Sequence changes in a nanobody against holo-[acyl-carrier-protein] synthase

The target is holo-[acyl-carrier-protein] synthase from an Actinomycetes bacterium.

Target sequence: MSQLPGVGIDLLEISRLEVALKRRPGLKLRLFDPGEIEFCERSRRPARQLATRFCAKEATIKALGLRSANMRDIVVCGGGMEPPRILLKGHAARVARDNGVSVSISLTHERGMAAAVAVTTRP

Starting nanobody sequence, the first parent sequence, numbered sequentially along the chain: QVQLQESGGGLVQPGGSLRLSCAASGLVENILAMGWFRQAPGKEREFVAMIRWISGRTDYADSVKGRFTISRDNGKNTVYLQMDSLKPEDTAVYYCAAAEGNVYSNKGAGRFDSWGQGTQVTVSS

Co-folded model of the target and the binder:
Amino acid sequence: MSQLPGVGIDLLEISRLEVALKRRPGLKLRLFDPGEIEFCERSRRPARQLATRFCAKEATIKALGLRSANMRDIVVCGGGMEPPRILLKGHAARVARDNGVSVSISLTHERGMAAAVAVTTRP
Amino acid sequence: QVQLQESGGGLVQPGGSLRLSCAASGLVENILAMGWFRQAPGKEREFVAMIRWISGRTDYADSVKGRFTISRDNGKNTVYLQMDSLKPEDTAVYYCAAAEGNVYSNKGAGRFDSWGQGTQVTVSS
């Protein structure tokens, strides 16, 4: 059995993502599932919502020890009235399945920064 | 497709400095990381430095830490490699590379999808 890192954290200045998305029109769909975009865009300030989800994807990649990943393969679900959670696809899903783990996340933002933590758990 | 063009290579004495540039064009919105690799005669291509596009986080090979600095131009799809305190062992062809995926590890060239043609750096007295 391979050993996973088991925990990942990511921190991002929200304006960095916002600037990147403005300069690269196709990037939003490159990074986010359409459902994630739809959810985040209901907010008055979508940039904060998108940034926390970007951090969640990065944290998940780190927790699973992935060398690279398609950001669309790591989907953040919920986050409104319900706790946010992760849906894995592709290679990320295979790594989680092969190691018998699920991924739990927590998201936050404060003063222009977004952050997320991801932890692998055994059912 | 993404096209990469390096510039700034040349001949320099030990202890000197050079600044390499790499301009990206084409389908640049697909890029999530850019970096530099090098290949000396008779050796395998090795990782030098990379910068992650959105976060701005950088990684360096141990052999160049403290001497080389990777950066990117705000508003342009260009990365730079500032090389200070150059040594003869830094002599190589330097290649710019771009990745469409998130590059978590700095191992191996296989995670990079696009490559430049290379620019020669020679450090010799």

No binding measurements inform this document; the structures and the effects of every change are computed predictions.

1. The first candidate carries N30G/I31T/I54R. In the parent sequence, N30 makes only slight contact with target R30, and I31 forms a backbone hydrogen bond to target R24. I54, in CDR2, sits among the target's L12, L17, L31 and F54. The candidate ranks far lower than the parent sequence, which stays unchanged. The model gives no reliable placement for the altered nanobody, so there are no new contacts to compare. One plausible contributor is I54R, which would bring a positive charge to an apolar patch, but the three substitutions are not separated here.

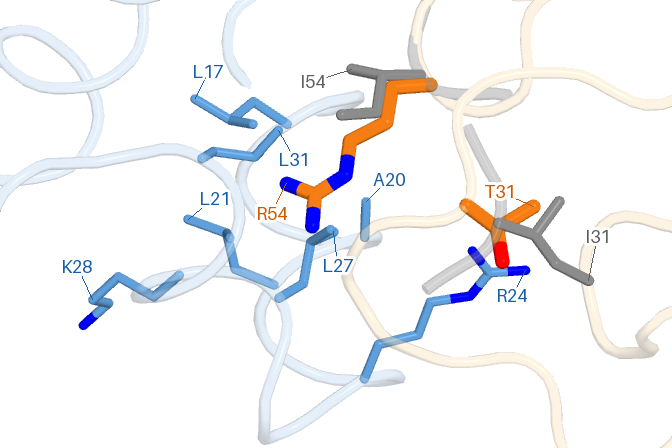
Close-up of I54R and I31T laid onto the earlier pose, with the old side chains gray, the new ones orange and target residues including L17, R24 and L31 blue. These views use one predicted model apiece and draw its polar contacts as dashes; the text goes by what most predictions agree on, which may be fewer bonds.

2. The next candidate is K107R, in CDR3. K107 has no steady contact with the target, and the substitution keeps the positive charge while enlarging the side chain. By the model, this candidate is less likely to bind, and K107 is retained. Its pose is not reliable either. Since the old residue touches nothing consistently, the contacts offer no explanation for the drop.

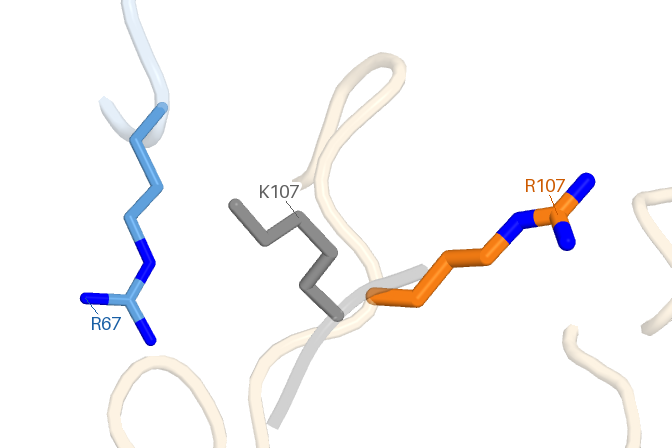
Close-up of K107R, with target R67 drawn.

3. R111K changes another basic residue of CDR3. R111 lightly touches the target's R67 and S68. Predicted affinity is about the same as for the parent sequence, and the substitution is not carried forward. K111 rests against target S68, and elsewhere the binder's I54 gains contact with target L27. A likely reason for the small effect is that one positively charged side chain replaces another, leaving the charge facing target R67 as it was.

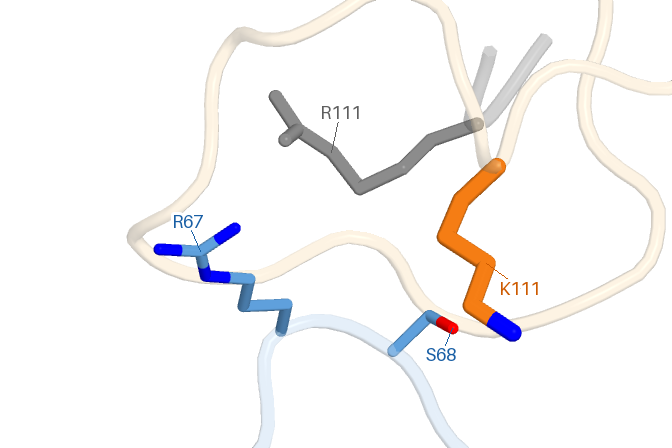
Close-up of R111K, with target R67 and S68 drawn.

4. V28I/W53L/K107I spans all three CDRs. V28 forms a backbone hydrogen bond to target R24, W53 lies against that same arginine, and K107 has no steady contact. The candidate ranks level with the parent sequence, which stays in place. I28 keeps the backbone bond to target R24, L53 now only grazes that residue, and I107 still finds no steady partner. The bond at position 28 may survive because it belongs to the backbone rather than to the side chain that changes.

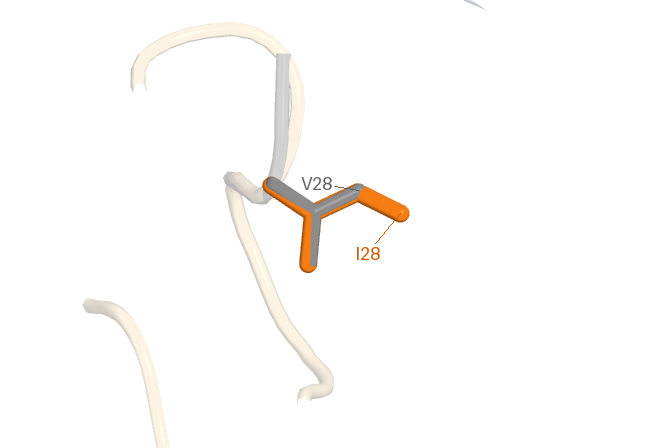
Close-up of V28I, where no target residue is close enough to be drawn.

5. I54T tests the CDR2 isoleucine alone. As before, I54 contacts the target's L12, L17, L31 and F54. Predicted affinity decreases by a large margin, and isoleucine is kept. No dependable pose is available for T54. Threonine is smaller and more polar than isoleucine, so it probably fills this apolar patch less well. This result isolates the position, which the first candidate did not.

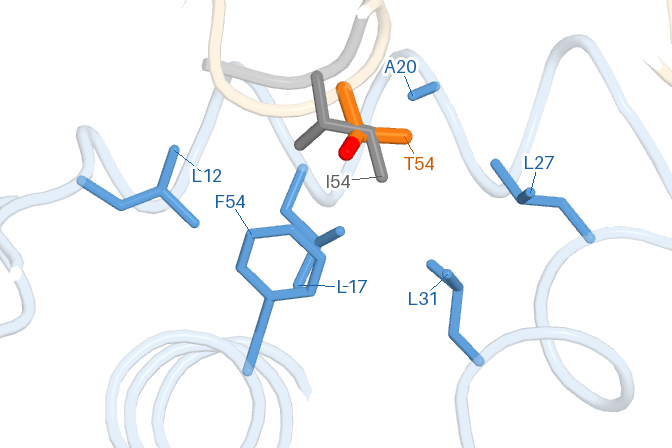
Close-up of I54T, with target residues including L17, L31 and F54 drawn.

6. G101N gives a side chain to a CDR3 glycine that lightly touches the target's R30 and A69. The candidate ranks higher, and N101 becomes part of the parent sequence. N101 itself makes only slight contact, now with the target's A69 and N70. The clearer change is nearby, where the binder's S105 gains a backbone-to-backbone hydrogen bond with target R67. The gain may therefore come partly from a shift in the loop, though the contacts do not prove it.

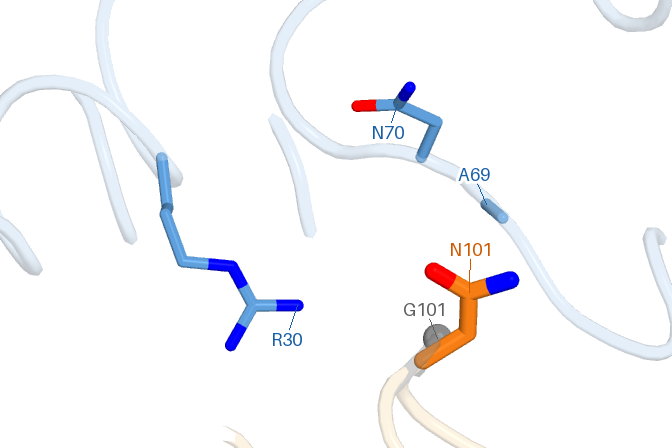
Close-up of G101N, with target R30, A69 and N70 drawn.

7. R111E reverses the charge at position 111. In the current parent sequence, R111 lies against target R67, placing two positive charges close together. By the model, the new candidate is more likely to bind, and E111 is carried forward. E111 forms a salt bridge with target R67 and a hydrogen bond to target S68. Binder N102 gains a hydrogen bond to target E58 and N106 gains contact with target R67, while S105 loses its contacts with R67, including the backbone bond. Replacing like charges with opposite ones is the likely reason, and it fits the small effect of R111K, which left the charge unchanged.

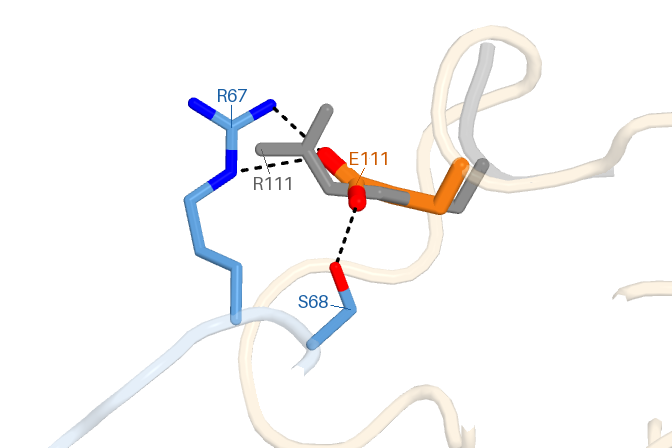
Close-up of R111E, with target R67 and S68 drawn.

8. E29D shortens an acidic side chain in CDR1. E29 rests against target R24. Predicted affinity is essentially unchanged, and E29 remains in the parent sequence. D29 rests against the same arginine. Both residues carry a negative charge, which suits a basic neighbor, so the similar result is unsurprising.

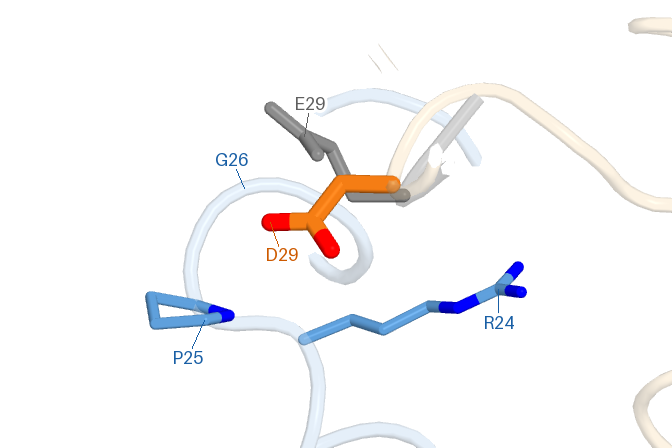
Close-up of E29D, with target R24, P25 and G26 drawn.

9. V103T alters a CDR3 residue that has only slight contact with the target's R67 and S68. The candidate ranks far lower, and V103 is kept. T103 lightly touches the target's A69 and M71 instead. Contacts disappear at three other binder positions: L32 with target L31, N101 with target A69, and N102 with target E58. Threonine is close to valine in size but more polar, so the loop may settle differently. The few contacts made by residue 103 itself do not account for so large a loss.

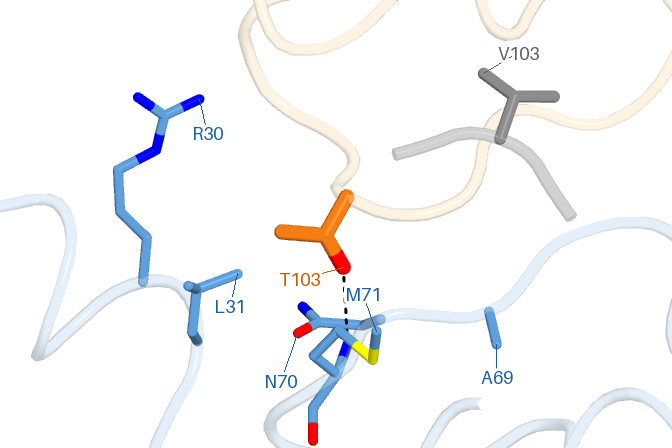
Close-up of V103T, with the old binder laid onto the new pose and target residues including A69, N70 and M71 drawn.

10. S55P/N101G/V103R combines changes in CDR2 and CDR3. S55 lightly touches the target's L12 and R16, N101 lies against target A69, and V103 barely reaches the target's R67 and S68. The candidate is far less likely to bind, by the model, and none of its substitutions is kept. Its placement is unreliable. V103R would add a positive charge near target R67, while proline would restrict the backbone at position 55. Either could contribute, as could the loss of N101, but the combination cannot tell them apart.

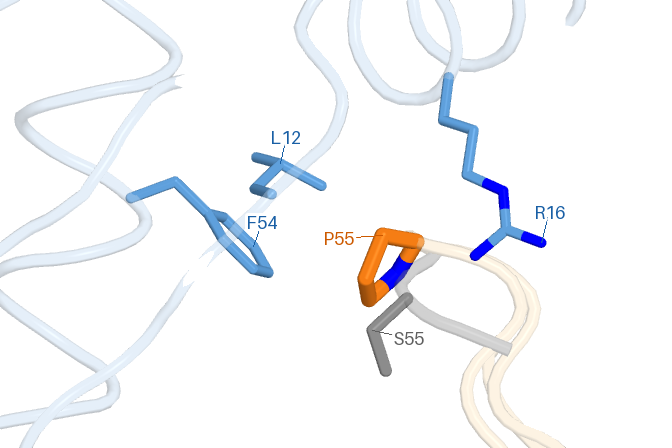
Close-up of S55P, with target L12, R16 and F54 drawn.

11. L32P changes a CDR1 leucine that contacts target L31. Predicted affinity falls steeply, and the parent sequence keeps L32. The model no longer places the nanobody reliably. Proline restricts the backbone and offers a smaller apolar surface than leucine, so both the loop's shape and its contact with target L31 may suffer.

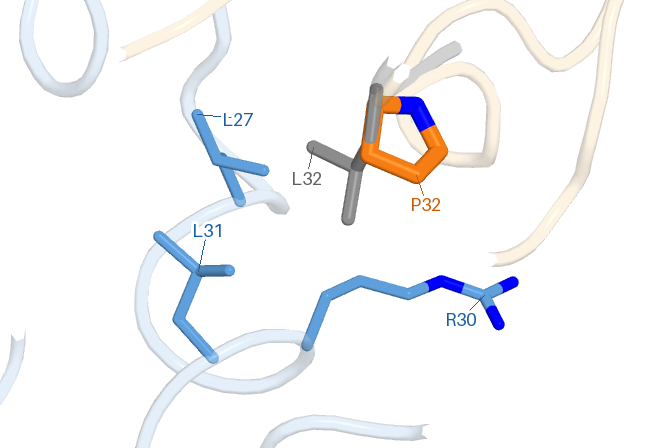
Close-up of L32P, with target L27, R30 and L31 drawn.

12. N102Y/Y104G/G108Y rearranges the aromatic residues of CDR3. N102 forms a hydrogen bond to target E58 and a backbone-to-backbone bond with target A69. Y104 also bonds to target E58, contacts the target's I61 and R67, and shares a backbone bond with R67. G108 has no steady contact. The candidate ranks higher, and all three substitutions join the parent sequence. Y102 contacts the target's E58, I61 and M71 and keeps the backbone bond with A69. G104 retains its backbone bond with target R67, and Y108 now lies against that arginine. Elsewhere, binder I54 reaches target A20 and binder R57 forms a salt bridge with target E58, while N30 loses a hydrogen bond to target R30 and N106 loses its contact with R67. The two new tyrosines may supply broad surfaces that more than replace the one removed, but no single substitution can be credited.

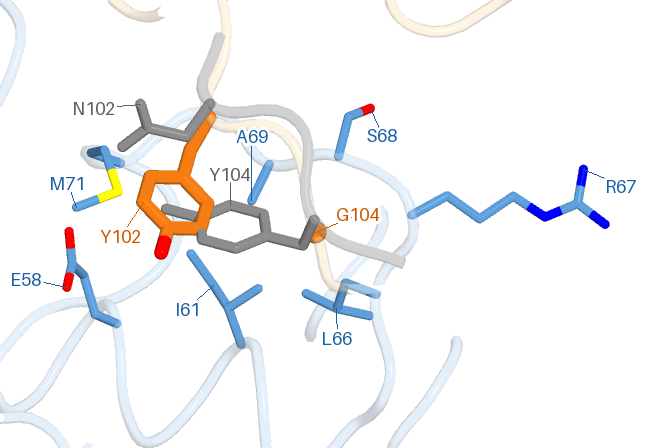
Close-up of N102Y and Y104G, with target residues including E58, I61, R67 and M71 drawn.

13. N30R places a positive charge in CDR1. N30 contacts target R30 and forms a backbone hydrogen bond to it. The candidate ranks about level with the parent sequence, which keeps N30. R30 of the binder preserves both the contact and the backbone bond, although its charge now lies near the like charge of target R30. The retained bond may help to offset that repulsion.

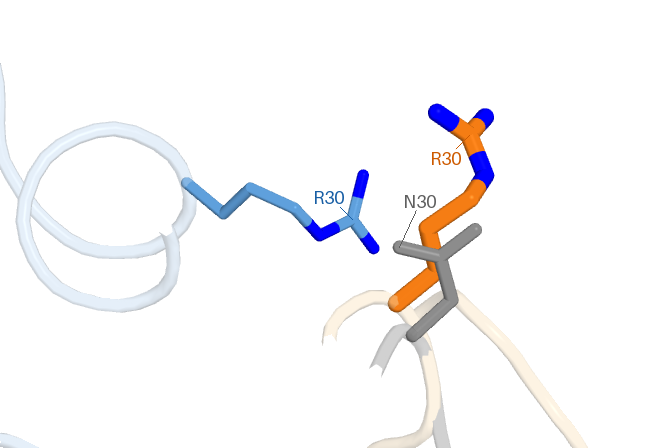
Close-up of N30R, with target R30 drawn.

14. S55T adds a methyl group in CDR2. S55 forms a backbone hydrogen bond to target R16. By the model, the candidate is less likely to bind, and serine stays. T55 keeps the bond and gains contact with the target's L12 and F54. Meanwhile, binder I54 loses contact with target L17, and binder R72 no longer sits close to the like charge of target R16. The added bulk may disturb the neighboring isoleucine, so new contacts at position 55 need not bring a net benefit.

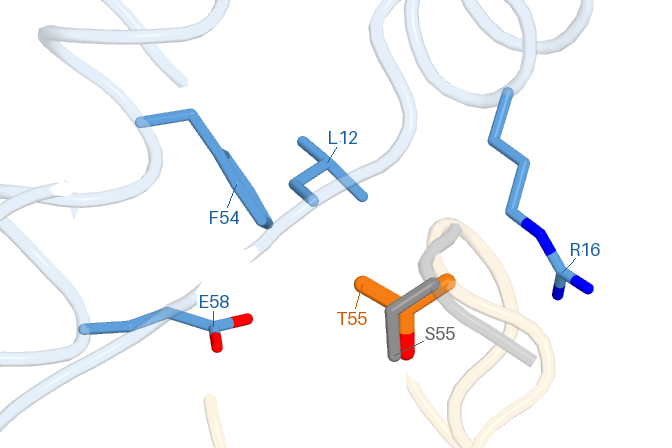
Close-up of S55T, with target L12, R16, F54 and E58 drawn.

15. N30S/W53L/Y102S trims three side chains. N30 contacts target R30 and bonds to it through the backbone, W53 lies against target R24, and Y102 contacts the target's E58, I61 and M71 while sharing a backbone bond with A69. Predicted affinity stays about the same, and none of the three is carried forward. S30 and L53 make only slight contact. S102 forms a hydrogen bond to target E58, touches M71 and keeps the backbone bond with A69. E111 gains contact with target S68, but V28 loses its backbone bond to target R24, I54 its contact with A20, and R57 its salt bridge with E58. Retained polar contacts at position 102 may soften the loss of the aromatic ring, though the contacts do not fully explain the balance.

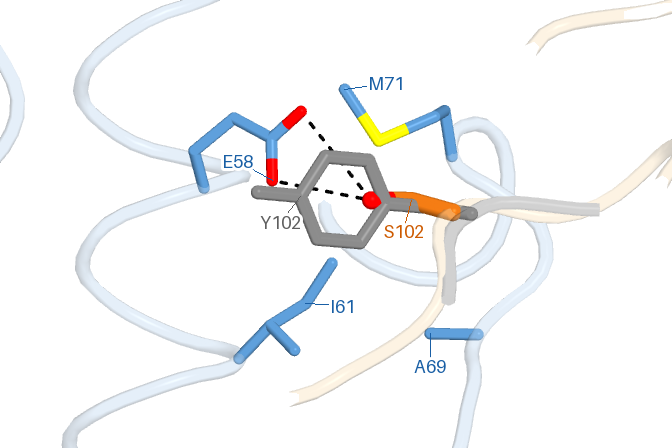
Close-up of Y102S, with target E58, I61, A69 and M71 drawn.

16. S55D puts a negative charge where S55 forms its backbone hydrogen bond to target R16. The candidate ranks far lower, and S55 remains. D55 keeps the backbone bond, but no salt bridge with target R16 appears. Binder I54 loses contact with the target's L17 and A20, and the nearby like charges of binder R72 and target R16 move apart. A charged group beside this largely apolar patch is probably unfavorable.

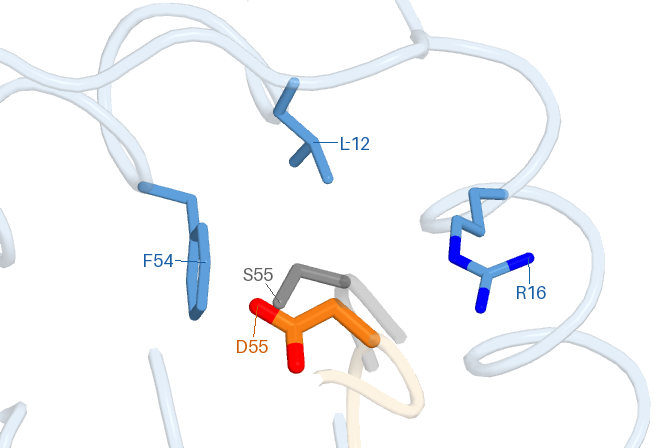
Close-up of S55D, with target L12, R16 and F54 drawn.

17. E29D/W53L/N101L changes one residue in each CDR. E29 lightly touches the target's R24 and R30, W53 lies against R24, and N101 contacts A69. Predicted affinity increases, and all three substitutions enter the parent sequence. D29 contacts target R24 and forms a backbone hydrogen bond to it, L53 barely reaches that arginine, and L101 contacts the target's A69 and N70. The salt bridge between binder R57 and target E58 is lost, as is the close approach of binder R72 to target R16. Leucine's larger apolar side chain may suit target A69, but the combination does not isolate its effect.

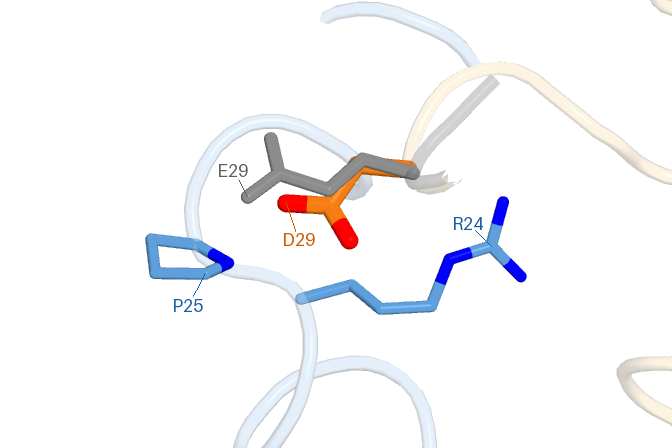
Close-up of E29D, with target R24 and P25 drawn.

The last candidate is the best overall, and it ranks far higher than the starting sequence. It carries E29D, W53L, G101L, N102Y, Y104G, G108Y and R111E.

Final nanobody sequence: QVQLQESGGGLVQPGGSLRLSCAASGLVDNILAMGWFRQAPGKEREFVAMIRLISGRTDYADSVKGRFTISRDNGKNTVYLQMDSLKPEDTAVYYCAAAELYVGSNKYAGEFDSWGQGTQVTVSS

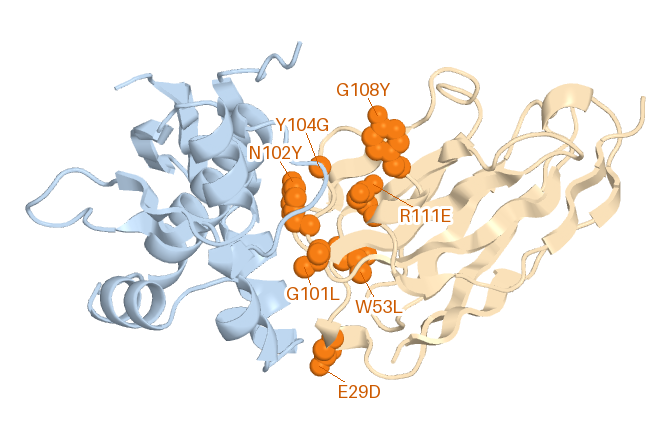
The whole final complex, with the target pale blue, the binder pale orange and the side chains that differ from the start shown as orange spheres.

What this target wants from a binder, as far as the predictions show, begins with an apolar anchor in CDR2. Binder I54 meets the target's L17, A20, L27, L31 and F54, and threonine there is strongly disfavored even as a lone change. The neighboring S55 is best left small and uncharged: threonine lowers the ranking, aspartate lowers it far more, and proline appears only in a combination that fares badly. In CDR1, L32 faces target L31, and proline should be avoided there.

The rest of CDR1 meets the target's R24 and R30 largely through backbone hydrogen bonds, which tolerate some side-chain variation. Position 29 accepts either acid, and N30R changes little. W53L occurs in combinations that hold level or improve, so tryptophan does not appear essential, although leucine was never tested alone.

In CDR3, an acid at position 111 is favored opposite target R67, whereas lysine offers no gain over arginine. The final pose shows E111 in contact with R67 but no longer shows the salt bridge. Position 101 favors asparagine over glycine, and leucine is promising beside target A69, though its own contribution is unresolved. Tyrosines at 102 and 108 with glycine at 104 work as a set, but Y102S holds level within another combination, so the ring at 102 may not be indispensable. V103 should be kept, since even threonine is strongly disfavored for reasons the contacts leave unclear. Arginine at position 107 is also disfavored, again without an evident cause.